# Substitutions in a nanobody against a Turnera subulata S-protein homolog

The target was an S-protein homolog from Turnera subulata: MNFFINHRSLLSLLALSLLLFTTTCSAKLLRVTMFNGRLRTAAMTVHCKSKINDLGPRKLKPAEEFQFEAEASTLYSCEFWLNEEESHLFDIYKPSRDKCATLGCNDNYFFWVLKQDGPCFMKWVNRDYQQICYPWN

The starting binder was this nanobody, numbered sequentially along the chain: QVQLVESGGGLVQAGGSLRLSCAASGIIFRLHAMAWYRQDPGKQRALVARILPGGRANYDDSVKGRFTISRDNAKNTVHLQMNSLKPEDTAVYYCNAYDFEGDTHYWGQGTQVTVSS

The two are predicted to dock like this:
Amino acid sequence: MNFFINHRSLLSLLALSLLLFTTTCSAKLLRVTMFNGRLRTAAMTVHCKSKINDLGPRKLKPAEEFQFEAEASTLYSCEFWLNEEESHLFDIYKPSRDKCATLGCNDNYFFWVLKQDGPCFMKWVNRDYQQICYPWN
Amino acid sequence: QVQLVESGGGLVQAGGSLRLSCAASGIIFRLHAMAWYRQDPGKQRALVARILPGGRANYDDSVKGRFTISRDNAKNTVHLQMNSLKPEDTAVYYCNAYDFEGDTHYWGQGTQVTVSS
């Protein structure tokens, strides 16, 4: 009884193995939320993008939020229109800055409060909340 | 004037359940993170559970899977469902509101939870 394993079948198995390996090595997903903490002002518009994803403009009324998933290696920058005349750019997720070991994020969850003077990251520590604020540029 | 009023505490046998409630007034509720803390005699208050305006919750490891925090933004209430209670859960439980804009905590007066063997 002769078994013939041709090299096309072996190459197909190797290719399938490589495809399965690459899919199992997908980048870690994070959740980024921006909360409009500017209660007594008009709505603001937030427009976030990476090099390959444009999330489109989002109008946020006071106490509304916008949330998206990001790969841990992908920079997301947003333009924040506080009104028709004032806008600011801020990297809402920056891989070189935003590490859970440094920021103390929980379950890969990044929560930003958008305040009049800039975005503030909500850091959870066991006994206290802390905000890390970045004044508008 | 800010007021946080807790209710639902009491005495329960181990393995039992309680539901704590907190009614908030005098705050803009949706601008606050809400939480439950516990305090043992002679110790500092410790965070048990926190919930953000959008409903995202975080738990101390000792209560994960047993306790559930929830909030009702329309009624200005926050709740702690406490299941599978253990004697170690005995403490005074405090409702807490954290004002994102003012970076300020507000506290209720506390409600006693006692879990008997």

Every structure and binding effect described here was predicted by computation, and none was measured.

## CDR3 and the target's strands

The first variant carried H105N in CDR3, which was predicted to be harmless. The binder's His105 had only grazed the target's Tyr129, and asparagine made no lasting contact. Although the binder's Tyr37 gained a hydrogen bond to the backbone of target Arg127, the starting design remained the template, the best design so far and the basis for the next variant.

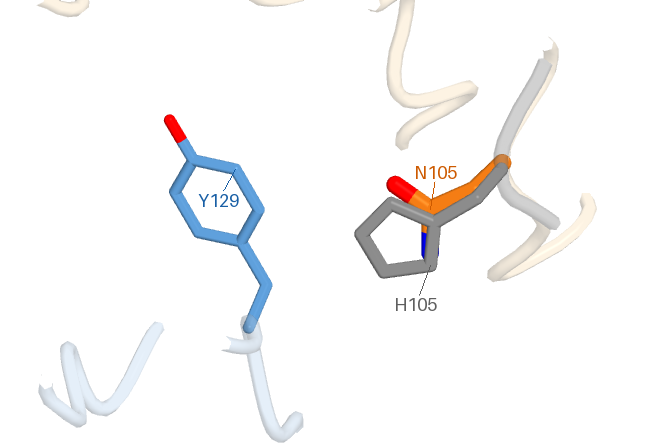
H105N near the target's Tyr129, with the old side chain in gray, the new one in orange and target residues in blue. Each close-up shows one of several predicted models, with close polar atoms joined by dashes; the text counts only contacts that most of the models share.

F100T, also in CDR3, was predicted to weaken binding severely. Phe100 had rested against the target's Phe35, Phe111, Val113 and Met122, while its backbone hydrogen-bonded to Lys115 and Gln131. With threonine, the binder could not be placed reliably on the target. A small polar side chain probably could not cover this hydrophobic patch, and Phe100 stayed.

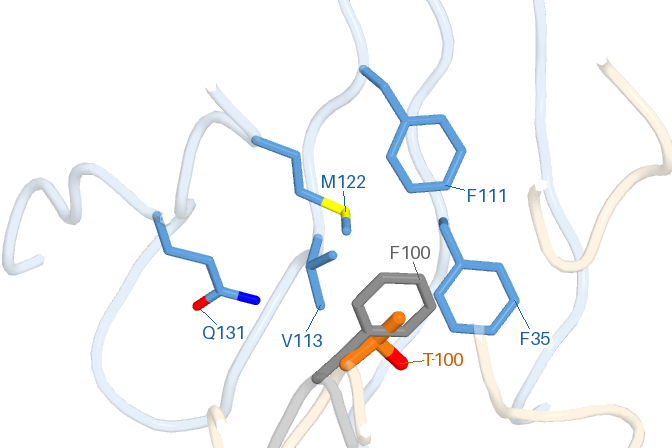
F100T beside the target's Phe35, Phe111, Val113, Met122 and Gln131.

## CDR2, CDR1 and the surrounding contacts

R56Y in CDR2 was computed to be favorable. Arg56 had formed a salt bridge with the target's Asp107 and lain against Tyr109. Tyrosine kept the Tyr109 contact and hydrogen-bonded to both Asp107 and the backbone of target Asn106. Exposed salt bridges often contribute little, so a neutral, less flexible side chain may have suited this site better. This variant became the template.

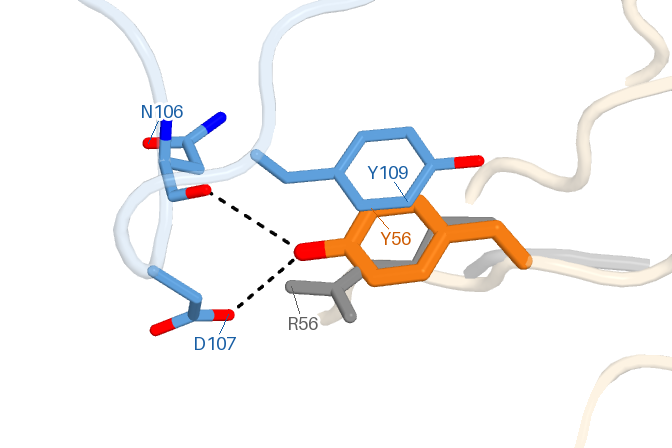
R56Y with the target's Asn106, Asp107 and Tyr109.

For A33S in CDR1, the predicted effect was neutral. Serine touched the target's Tyr129 as alanine had and added a hydrogen bond to it, as did the binder's Arg50. Meanwhile, the binder's Tyr98 lost contact with target Met122, and its His105 with Tyr129. These changes may have offset one another, and the template kept Ala33.

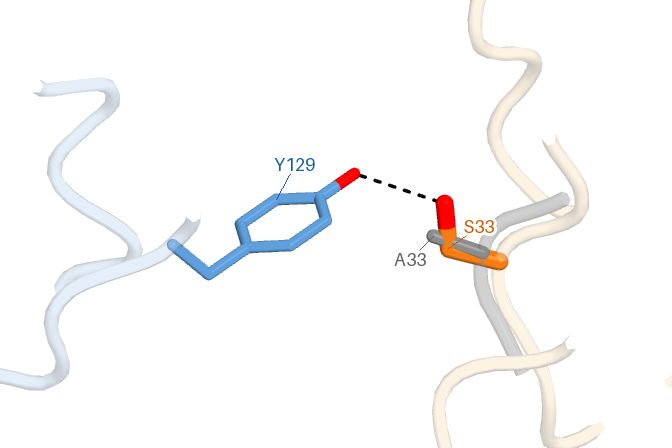
A33S next to the target's Tyr129.

Together, the CDR1 substitutions I28T and L31I were predicted to weaken binding. Thr28 gave up the contact that Ile28 had made with the target's Leu39. Ile31 still reached target Leu39 and Ala63 but, unlike leucine, missed Phe35. Reduced hydrophobic contact plausibly outweighed a new salt bridge between binder Asp60 and target Arg127, though neither substitution could be blamed alone. Both were dropped.

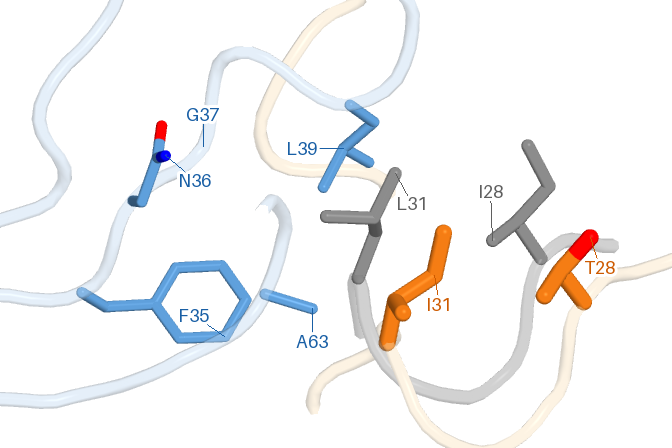
I28T and L31I with the target's Phe35, Leu39 and Ala63.

## Paired and single substitutions in CDR2 and CDR3

The combination of Y56T and H105S was computed to be strongly unfavorable. Thr56 left the target's Asn106, Asp107 and Tyr109 and hydrogen-bonded to Glu65 instead. In this template, His105 had hydrogen-bonded to target Asp128 and touched Tyr129, and serine did neither. The binder also shifted, bringing its Asp61 near the like-charged target Asp107 and loosening CDR1 contacts. That rearrangement may have explained the loss, and the template stood.

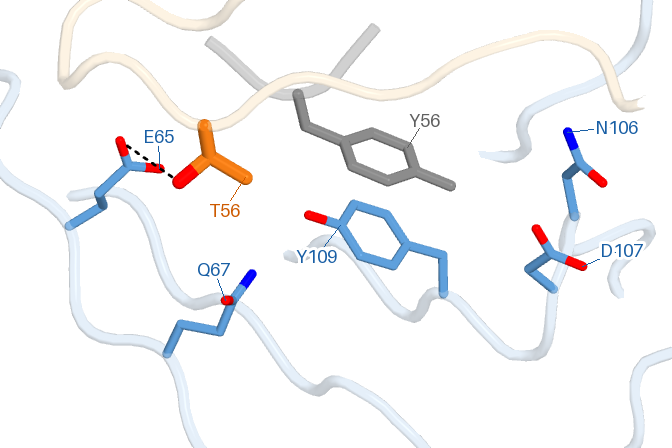
Y56T among the target's Glu65, Asn106, Asp107 and Tyr109.

Pairing E101F with H105E in CDR3 had a negative predicted effect. The backbone of Glu101 had hydrogen-bonded to the target's Lys115, whereas Phe101 lost that bond and lay against target Gly37, Leu39, Arg40 and Ala63. Glu105 kept the contact with target Tyr129 but not the bond to Asp128. The binder's Leu31 lost target Phe35 and Leu39, suggesting that the new ring gained contacts at CDR1's expense. Neither substitution was retained.

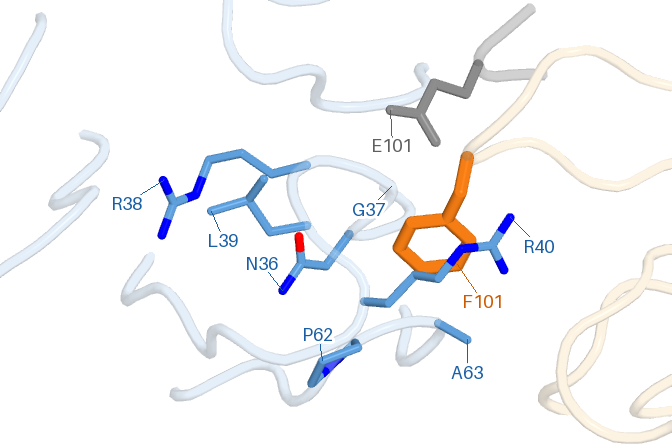
E101F near the target's Gly37, Leu39, Arg40 and Ala63.

Y56N was predicted to be tolerated, with no clear change in binding. Asparagine stayed against the target's Tyr109 but lacked tyrosine's hydrogen bonds to Asn106 and Asp107. Those bonds therefore seemed dispensable, and the earlier gain from R56Y may have owed more to removing arginine. The template kept Tyr56.

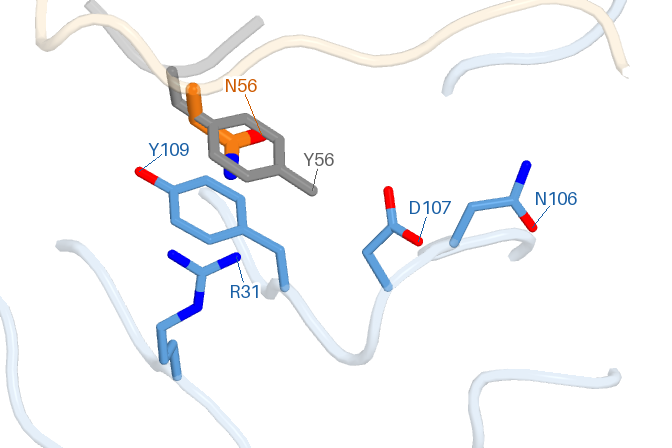
Y56N with the target's Asn106, Asp107 and Tyr109.

A variant with L52P and Y56H, both in CDR2, was predicted to be highly damaging. Leu52 had touched the target's Phe111, and Tyr56 had engaged Asn106, Asp107 and Tyr109, but the variant yielded no dependable binding orientation. A proline directly before the binder's Pro53 could have distorted the loop, although histidine's share was unknown. The pair was discarded.

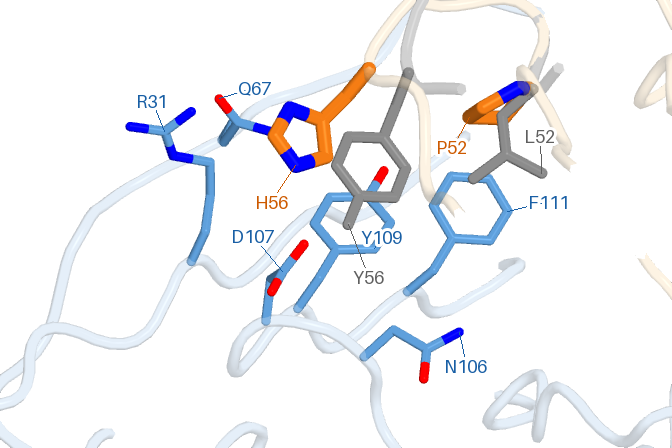
L52P and Y56H beside the target's Asn106, Asp107, Tyr109 and Phe111.

Y98E with F100I in CDR3 was likewise predicted to weaken binding greatly. Tyr98 had contacted the target's Met122 and Tyr129 and hydrogen-bonded to Gln131, next to the patch covered by Phe100. Again, no reliable complex emerged. Removing both rings and placing a charge by a hydrophobic surface probably undermined the center of the interface, so both aromatic residues stayed.

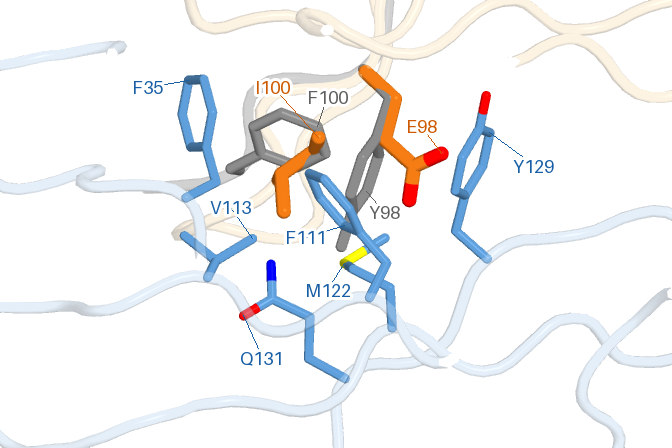
Y98E and F100I, overlaid on the template's pose, with the target's Phe35, Phe111, Val113, Met122, Tyr129 and Gln131.

## Around the target's Trp124 and Tyr129

A35G in CDR1 and N58S in CDR2 were jointly predicted to strengthen binding. Ala35 had only brushed the target's Tyr129, and glycine made no stable contact. Asn58 had been marginally in touch with target Asn106 and Asp107, whereas serine settled against Trp124. Binder Asp60 also gained a salt bridge with target Arg127. Smaller side chains may have let this face of the nanobody sit differently, and both substitutions entered the template.

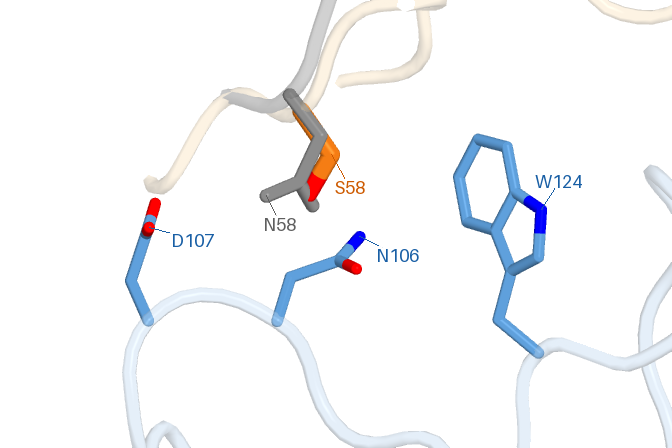
N58S with the target's Asn106, Asp107 and Trp124.

Combining F29D in CDR1 with the reversion S58N was computed to be very unfavorable. Neither phenylalanine nor aspartate at binder position 29 held a contact with the target, and Asn58 touched target Trp124 just as serine had. The contacts did not explain the result, and the template was unchanged.

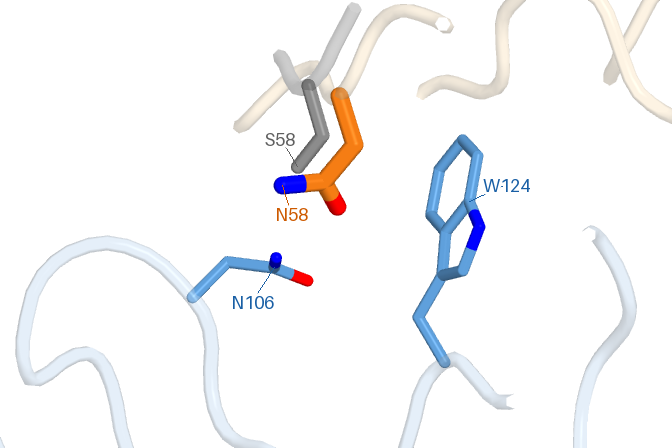
S58N near the target's Asn106 and Trp124.

On its own, S58N was predicted to be harmless, and the contact with target Trp124 persisted. This pointed to F29D as the cause of the preceding loss, perhaps because Phe29 supported the fold of CDR1. It also suggested that A35G had supplied most of the earlier gain. Ser58 remained in the template.

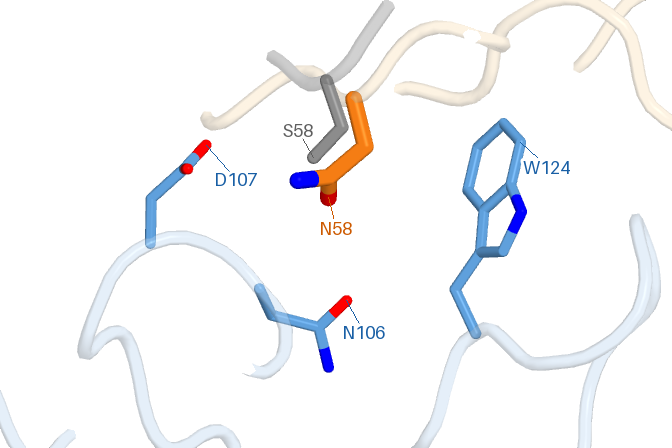
S58N beside the target's Asn106, Asp107 and Trp124.

## CDR2 and CDR3 at the hydrophobic patch

The CDR2 substitution L52F was predicted to be advantageous. Leucine had reached only the target's Phe111, while phenylalanine also contacted Met122 and Tyr129. The binder's Ser58 gained a hydrogen bond to Tyr129, although its Ala33 lost touch with that residue. The larger ring probably filled the space among these nonpolar side chains more completely, and the variant became the template.

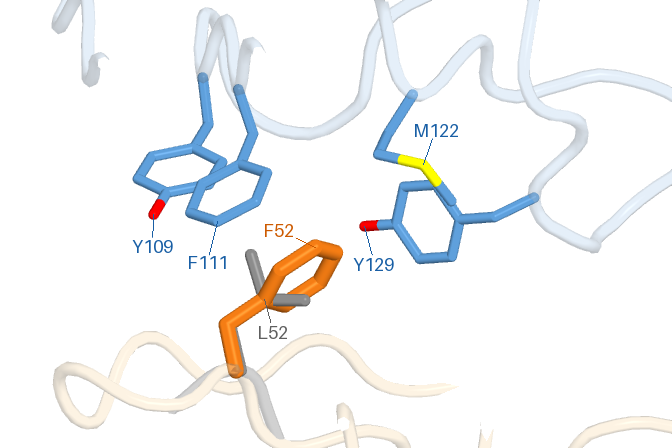
L52F among the target's Tyr109, Phe111, Met122 and Tyr129.

Y56M together with F100Y was predicted to be very harmful. Met56 retained only the contact with target Tyr109, as the tolerated asparagine had. Tyr100 still touched target Phe35, Val113 and Met122, but lost Phe111 and the backbone bond to Gln131. The binder's Leu31 also lost target Phe35, and its Glu101 lost the bond to Lys115. The added hydroxyl may have fitted the patch poorly, but methionine could also have contributed. Neither was carried forward.

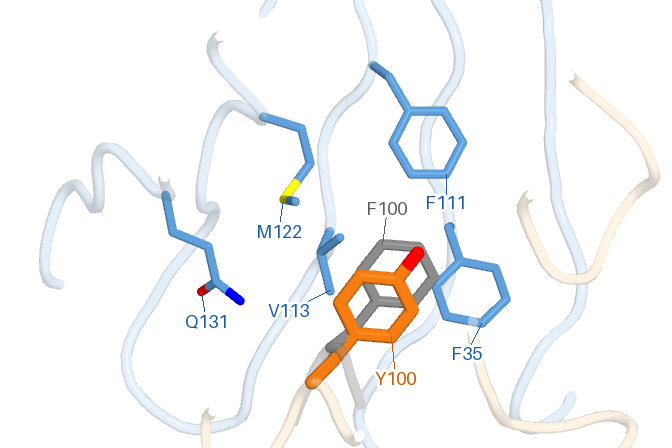
F100Y with the target's Phe35, Phe111, Val113, Met122 and Gln131.

## What the target wants from a binder

The best design carried A35G, L52F, R56Y and N58S. It had a confidently modelled interface and was predicted to bind far better than the starting nanobody.

Its sequence was: QVQLVESGGGLVQAGGSLRLSCAASGIIFRLHAMGWYRQDPGKQRALVARIFPGGYASYDDSVKGRFTISRDNAKNTVHLQMNSLKPEDTAVYYCNAYDFEGDTHYWGQGTQVTVSS

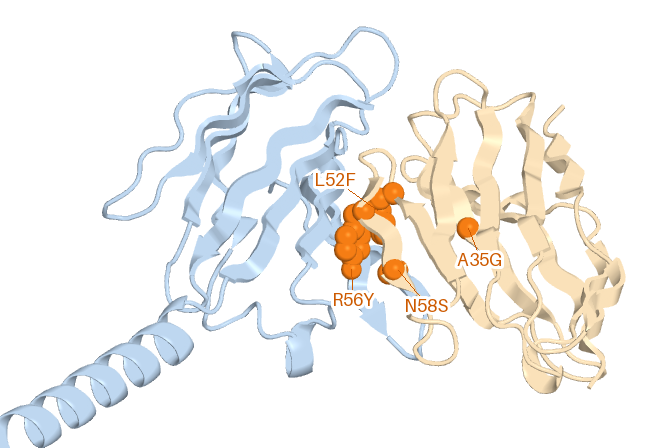
The final complex, with the target in pale blue, the binder in pale orange and the side chains that differ from the start as orange spheres.

The predictions favored aromatic coverage of the target's Phe35, Phe111, Val113, Met122 and Tyr129, supplied by the binder's Phe100, Phe52 and Tyr98. Binder Leu31 extended this hydrophobic contact to target Leu39 and Ala63, while the CDR3 backbone hydrogen-bonded to target Lys115 and Gln131.

Around that center, the predictions favored tyrosine over arginine at binder position 56, with asparagine about as good as tyrosine. Glycine appeared preferable at position 35, and position 58 accepted serine or asparagine. Binder Tyr37 and Asp60 added polar contacts with target Asp128 and Arg127, respectively.

The predictions argued against replacing Phe100, since every variant that did so fared much worse, although only threonine was tested alone. They also disfavored a charge in place of Phe29 and, on evidence from paired substitutions, proline at 52, glutamate at 98 and changes that cost Leu31 its contact with target Phe35. Extra hydrogen bonds or salt bridges did not by themselves ensure stronger predicted binding.